# A minibinder against acyl carrier protein, one side chain at a time

Let's begin with the surface our binder covers. On this bacterial acyl carrier protein, it consists mainly of a helix and the loop that follows. The helix presents leucines among polar and acidic side chains, while the loop offers a tyrosine, another leucine and a cluster of negative charge.

Here is the target: MTQVDTSLSESIAKLIEQASSGLVTQQLALDERSNLLEKGFSSLSFLQLIDSIETTYGVYIDLEEDTTFLGRVSGIVRFLKEQNVE

And here is the starting design, a minibinder of 91 residues: SPREELLDIGARMLRDIAKDPETRRVLARVMAEFAPEVAVDEDEEDDEVMAAAIRRLLSRLVAAASTRREASDNIKRFLRRLLELIREARQ

This is the structural model for those sequences.
């Protein structure tokens, strides 16, 4: 894992914890053995996460595209790297 | 189709959010703000009436758009307003 990937992963884990009001901690978010839905992420938390990712990184998430990448930190990191986010 | 899948997923998420009575009331209020012709009473208790209204709302937000980007933007404006009012209600 590169330094960019580690920094993004930690930033994303913080957004996940914030979006779930602490239900999913940063440490739990980084556990790739299950996705956020399996961890108890609510529909409201997913909506808040989408908004926070777009705002924090200045990116656009197309809701008509496949959004299953939002279920794991690694998926979100890959998406952001494709958008040239550091 | 991608639009039907978006509508199905969005409707399920908003139905889930509407299970909480306080959030349901806020949702009904924001729906009336965005599409008064398909809105429901804030005190509506019938889950199927609410679900049908949610789907009609989402369909109208998508139908008002000329492009995929615009459809996504319309839905996001609705969601941002909903999140804003939910946060205010919890204060």
């Amino acid at each position: 894992m590169t330094q960019v990937d580690t920094s993004l992963s930690e930033s994303i884990a913080k957004l996940i914890e914030q979006a779930s009001s602490g239900l999913v901690t940063q440490q739990l978010a980084l556990d790739e053995r299950s996705n956020l839905l399996e961890k108890g992420f609510s529909s409201l938390s997913f909506l808040q996460l989408i908004d926070s990712i777009e705002t924090t990184y200045g990116v656009y998430i197309d809701l008509e595209e496949d959004t299953t990448f939002l279920g794991r930190v690694s998926g979100i990191v890959r998406f952001l790297k494709e958008q040239n986010v550091e | 189709s991608p639009r039907e899948e978006l509508l199905d997923i969005g409707a399920r998420m908003l139905r889930d959010i509407a299970k909480d009575p306080e959030t349901r009331r806020v949702l009904a209020r924001v729906m009336a703000e965005f599409a008064p012709e398909v809105a429901v009473d804030e005190d509506e208790e019938d889950d199927e009436v609410m679900a049908a209204a949610i789907r009609r709302l989402l369909s109208r937000l998508v139908a008002a758009a000329s492009t995929r980007r615009e459809a996504s933007d319309n839905i996001k404006r609705f969601l941002r307003r909903l999140l804003e009012l939910i946060r205010e209600a919890r204060q």

The binder's first and fourth helices face the target, reaching from its helical Ser43, Leu44 and Leu47, past Asp51 and Glu54, to its loop at Tyr60 through Glu65. Each round makes one replacement in the best design so far, which I call the baseline. Every structure and every change in binding is computed, not measured.

## 1. R68Y

The R68Y variant shows poorer predicted binding. Arg68, on the binder's fourth helix, forms salt bridges with the target's Asp62, Glu64 and Glu65. Tyrosine lies against Asp62 and Glu64, hydrogen bonding to the former and to the backbone of the latter. In this setting, that apparently fails to repay the lost charge pairing, so arginine stays.

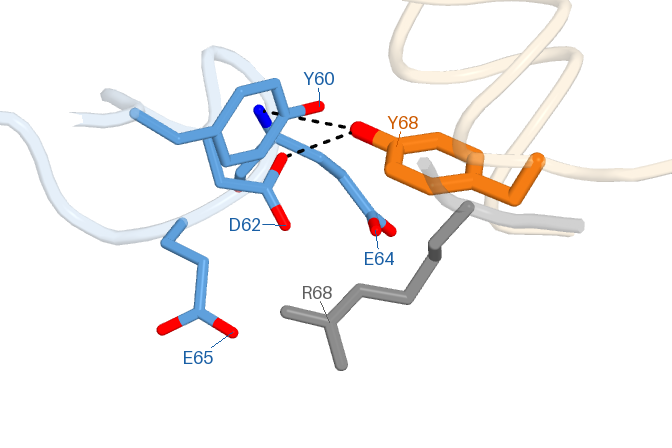
Here is R68Y, with the old side chain in gray, the new one in orange, and the target's Tyr60, Asp62, Glu64 and Glu65 in blue. Dashes in these pictures mark polar contacts in a single prediction; a bond that most other predictions lack is treated as absent in the text.

## 2. R3N

R3N makes predicted binding no different. Near the start of the binder's first helix, Arg3 forms a salt bridge with the target's Glu64, which the shorter, neutral asparagine hardly reaches. That bridge seems to matter little, and the baseline stands.

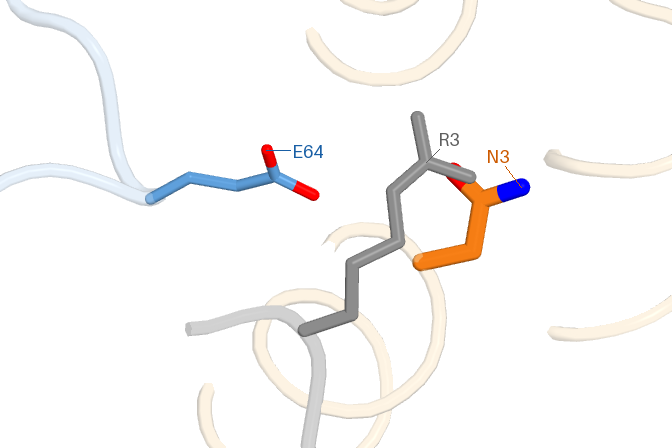
R3N appears beside the target's Glu64.

## 3. S72L

Against the target, the S72L variant is predicted to perform better than the baseline. On the binder's fourth helix, serine's hydrogen bond to the target's Tyr60 gives way to leucine resting against that residue. A tyrosine ring offers a broad nonpolar face, and covering it may be worth more than the hydrogen bond. We carry Leu72 forward.

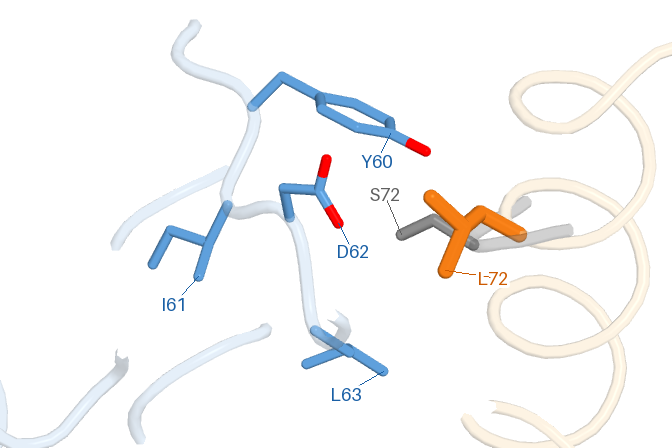
S72L is shown with the target's Tyr60, Ile61, Asp62 and Leu63.

## 4. L79V

The binder bearing L79V outperforms the baseline in the prediction. From the fourth helix, both leucine and valine touch the target's Leu47. Elsewhere, binder Met13 regains contact with target Ser43, and binder Arg69 gains a hydrogen bond to target Tyr60. Perhaps the smaller side chain lets the helices settle more comfortably. Val79 joins the baseline.

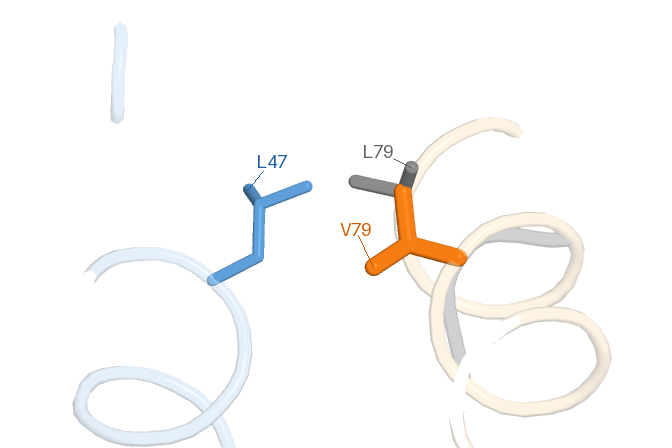
Here we see L79V and the target's Leu47.

## 5. M13L

Our model suggests that M13L hinders recognition of the target. Met13, on the binder's first helix, lies against the target's Ser43 and Leu47, whereas leucine only grazes them. The shorter, branched side chain seems to lack the reach needed here, although binder Ile17 picks up contact with Leu47. We keep methionine.

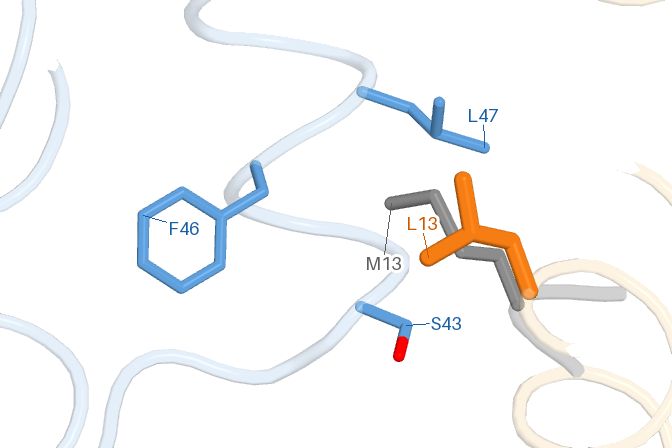
M13L is drawn with the target's Ser43, Phe46 and Leu47.

## 6. L6I

Should the binder carry L6I, its affinity for the target is expected to fall. Either side chain on the first helix touches the target's Glu64, and isoleucine adds a backbone hydrogen bond to it. However, binder Arg69 loses its hydrogen bond to target Tyr60. Branching close to the backbone may shift the helix, but the local contacts don't explain the decline. Leu6 stays.

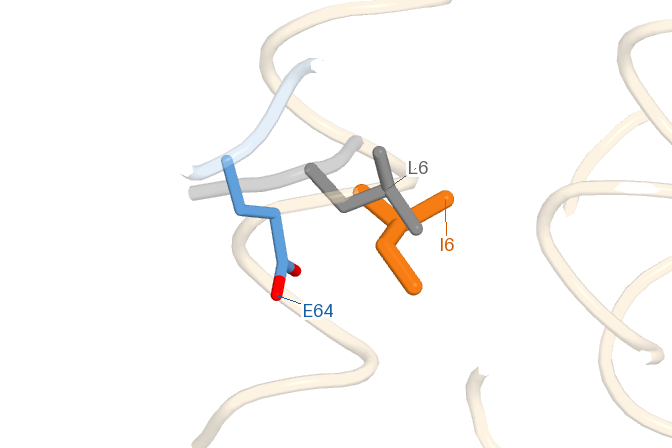
This view shows L6I with the target's Glu64.

## 7. L72F

The L72F variant shows far poorer predicted binding. Where the binder's Leu72 meets the target's Tyr60, phenylalanine also touches Asp62, Leu63 and Glu64. Notice that wider contact need not mean a better fit: a rigid ring may crowd this loop or shield its acids from water. We keep leucine.

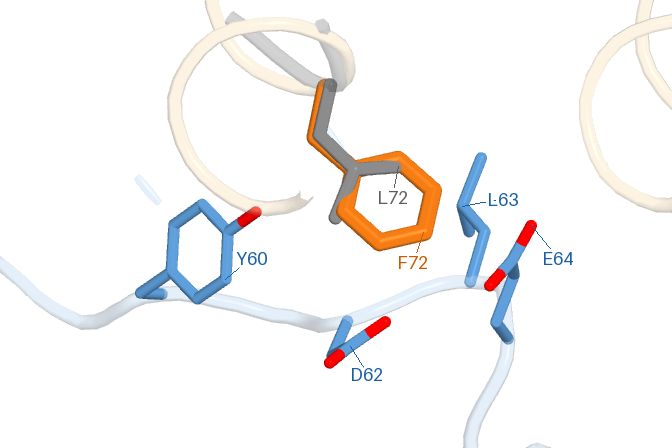
L72F appears with the target's Tyr60, Asp62, Leu63 and Glu64.

## 8. I17Y

I17Y makes predicted binding much weaker. Ile17, on the binder's first helix, nestles against the target's Ser43 and Leu44. With tyrosine, the model cannot place the binder reliably, so I have no new contacts to describe. The large ring may simply not fit, and Ile17 remains.

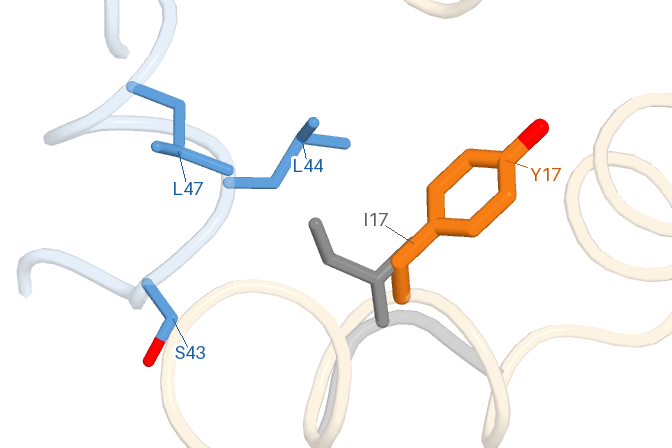
I17Y is shown with the target's Ser43, Leu44 and Leu47.

## 9. R68Y

Against the target, the R68Y variant is now predicted to perform better than the baseline. Again the salt bridges to the target's acidic loop disappear, and tyrosine touches and hydrogen bonds to Asp62. This time binder Leu72 also gains contact with Asp62.

The same replacement loses ground in round 1, before Leu72 and Val79 are present. Tyrosine and leucine, a helical turn apart, may fit around Asp62 together, though we cannot separate leucine's influence from valine's. Tyr68 enters the baseline.

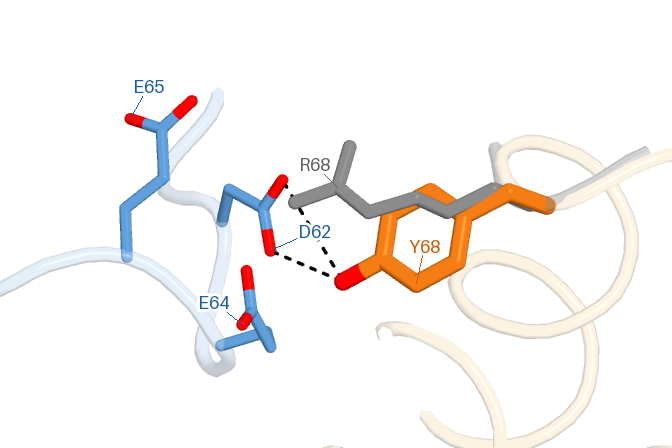
Here is R68Y with the target's Asp62, Glu64 and Glu65.

## 10. L72S

The binder bearing L72S underperforms the baseline in the prediction. Leucine at this stage touches the target's Tyr60, Asp62 and Leu63. Serine reaches only Tyr60, restoring its hydrogen bond, while binder Arg69 and Asp73 lose theirs to that tyrosine. As in round 3, moderate nonpolar bulk seems preferable, and Leu72 stays.

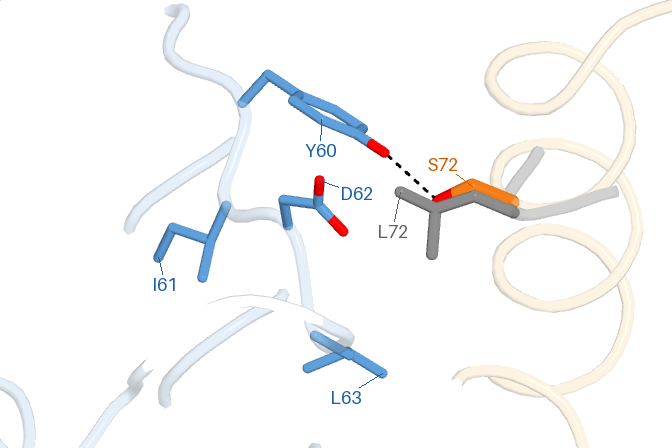
L72S is drawn with the target's Tyr60, Ile61, Asp62 and Leu63.

## 11. L6W

Our model suggests that L6W severely hinders recognition of the target. In this baseline, the binder's Leu6 sits against the target's Leu63. Tryptophan meets Glu64 instead, and binder Tyr68 no longer rests on target Asp62. The bulky ring plausibly disturbs the fit along the loop, so we leave it behind.

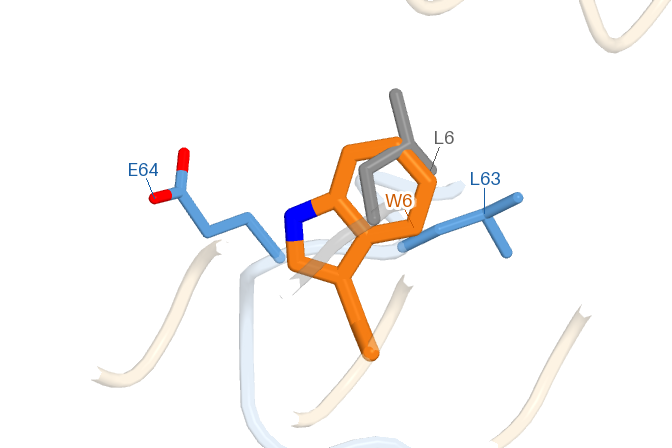
L6W appears beside the target's Leu63 and Glu64.

## 12. Y68W

Should the binder carry Y68W, its affinity is expected to fall. Tyrosine's packing and hydrogen bond involve the target's Asp62, while tryptophan's involve Glu64. Binder Leu72 also loses contact with target Tyr60 and Asp62, suggesting that the larger ring unsettles its neighbor. Tyr68 remains.

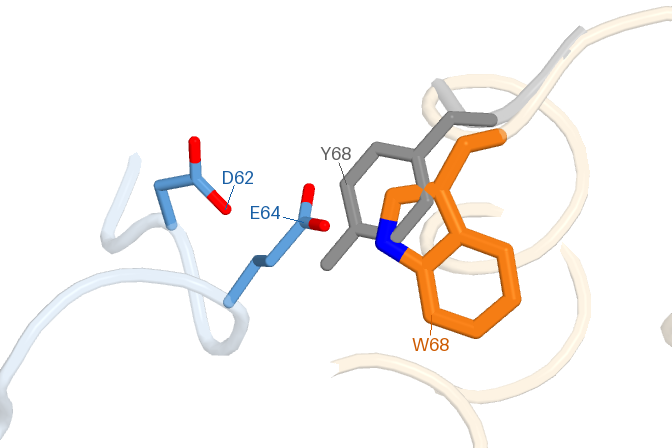
This view shows Y68W with the target's Asp62 and Glu64.

## 13. D73K

The D73K variant shows far poorer predicted binding. Asp73, on the binder's fourth helix, hydrogen bonds to the target's Tyr60. Lysine scarcely contacts it, and binder Arg69 loses its bond there too. Positive charge might look attractive against an acidic target, but the local partner is a tyrosine, whose hydroxyl probably favors an acceptor here. We keep aspartate.

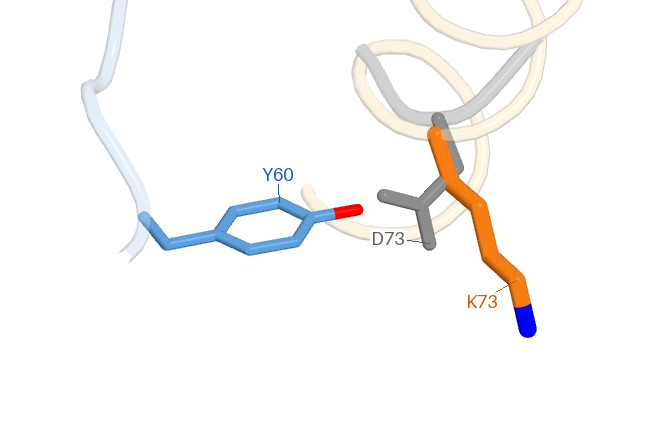
Here we see D73K and the target's Tyr60.

## 14. M13Q

M13Q makes predicted binding much weaker. Glutamine hydrogen bonds to the target's Ser43 but gives up methionine's packing against Ser43 and Leu47. The side chains are similar in length, so the likely problem is a polar amide where Leu47 needs nonpolar cover. Met13 stays.

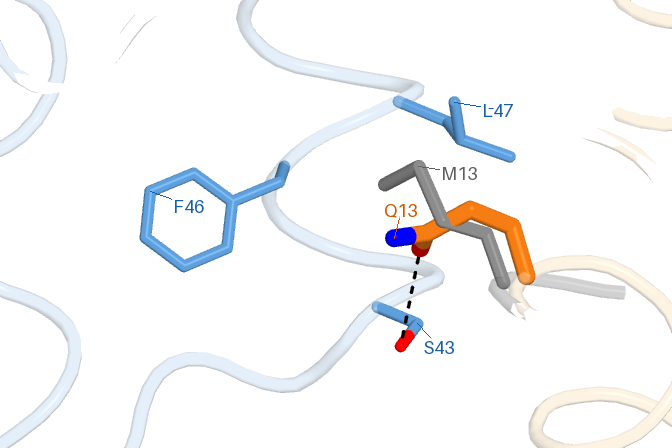
M13Q is shown with the target's Ser43, Phe46 and Leu47.

## 15. G10Y

Against the target, the G10Y variant is predicted to perform better than the baseline. Gly10, on the binder's first helix, has no consistent contact with the target. Tyrosine spans the target's Leu47 and Leu63, and neighboring binder Ile9 now reaches Leu63 too. The ring appears to fill vacant space between the target's helix and loop, and replacing glycine may also steady the binder's helix. We carry Tyr10 forward.

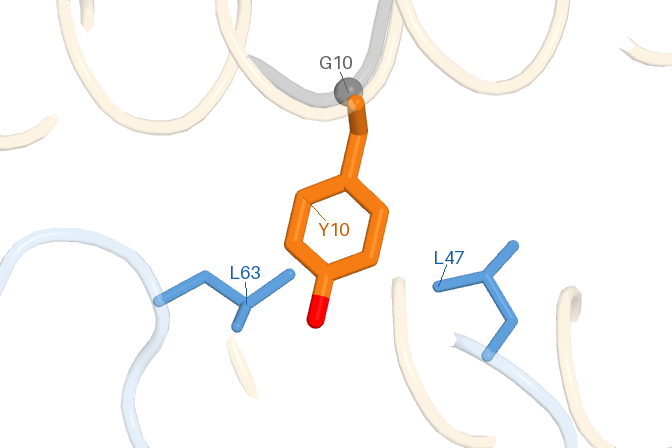
G10Y appears with the target's Leu47 and Leu63.

## 16. M13L

The binder bearing M13L now performs like the baseline in the prediction. Leucine keeps methionine's contact with the target's Ser43 but not with Leu47, which also loses binder Tyr10 and gains binder Ile17. Compare round 5: Tyr68 and Tyr10 have since arrived, and the interface may depend less on methionine's reach. With no gain, Met13 remains.

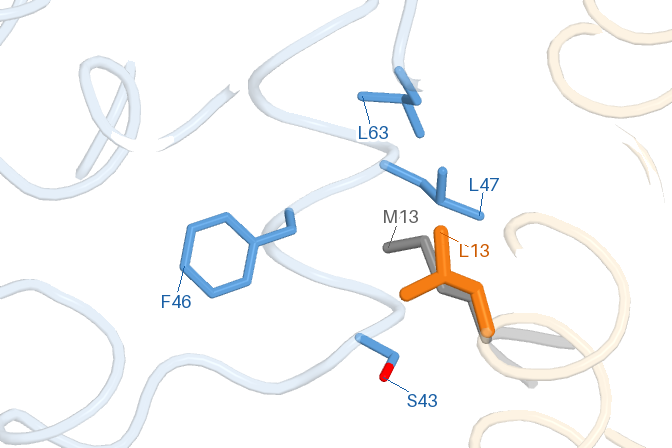
M13L is drawn with the target's Ser43, Phe46, Leu47 and Leu63.

## 17. R87Q

Our model suggests that R87Q does not affect recognition of the target. Arg87, near the end of the binder's fourth helix, hydrogen bonds to the target's Gln48, which glutamine only brushes. Water may readily replace such a bond at the rim. The baseline is unchanged.

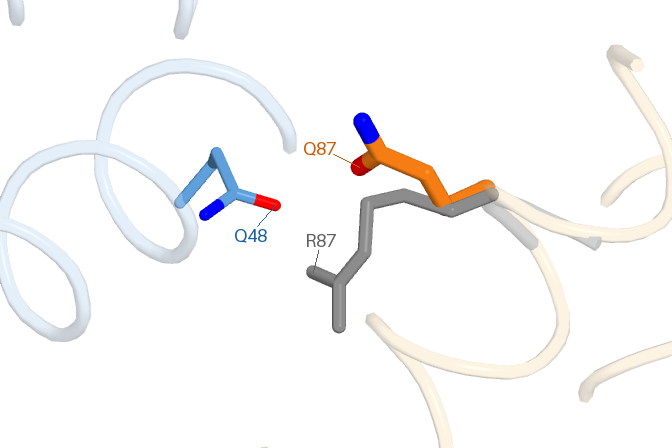
Here is R87Q beside the target's Gln48.

## 18. L72I

Should the binder carry L72I, its affinity is expected to hold steady. Isoleucine touches the target's Tyr60 and Asp62 just as leucine does, suggesting that size and nonpolar character matter more here than branching. We retain Leu72.

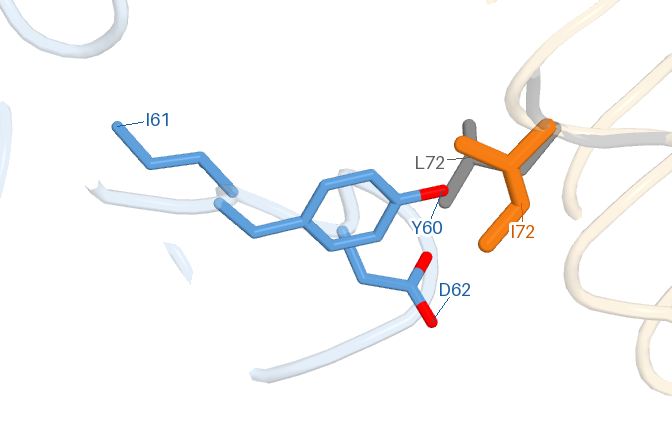
L72I is shown with the target's Tyr60, Ile61 and Asp62.

## What this target wants from a binder

The best design of the series combines G10Y, R68Y, S72L and L79V. It is predicted to bind far better than the start, with a confidently modelled interface.

Here is its sequence: SPREELLDIYARMLRDIAKDPETRRVLARVMAEFAPEVAVDEDEEDDEVMAAAIRRLLSRLVAAASTYREALDNIKRFVRRLLELIREARQ

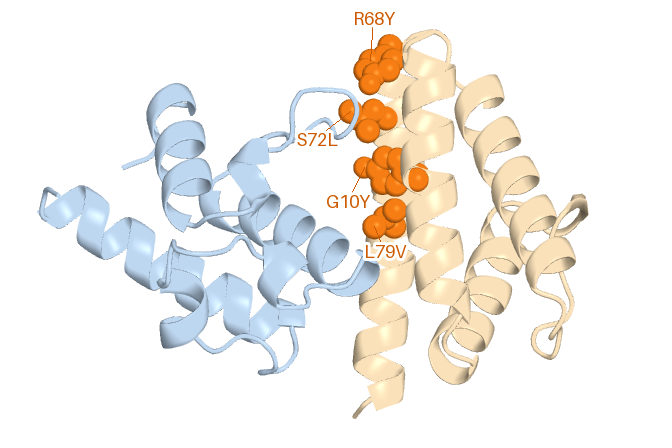
The whole complex shows the target in pale blue and the binder in pale orange, with side chains that differ from the start as orange spheres.

So what should you take away? The predictions favor nonpolar cover for the target's Leu44, Leu47 and Leu63. On the binder, that means tyrosine at position 10, isoleucine at 17, compact valine at 79 and methionine at 13, where leucine is tolerated only in the later baseline.

At the target's Tyr60 and Asp62, they favor leucine or isoleucine at binder position 72, a hydrogen bond acceptor such as aspartate at 73, and tyrosine at 68 once Leu72 and Val79 are present. Binder Lys76 and Arg80 keep salt bridges to target Glu54 and Asp51, respectively, though no round tests them. The outlying polar contacts of binder Arg3 and Arg87 appear dispensable.

Finally, the predictions argue against large rings at binder positions 6, 17 and 72, tryptophan at 68, polar side chains at 13 and 72, and lysine at 73. They favor adding bulk where there appears to be room, and judging each side chain alongside its neighbors.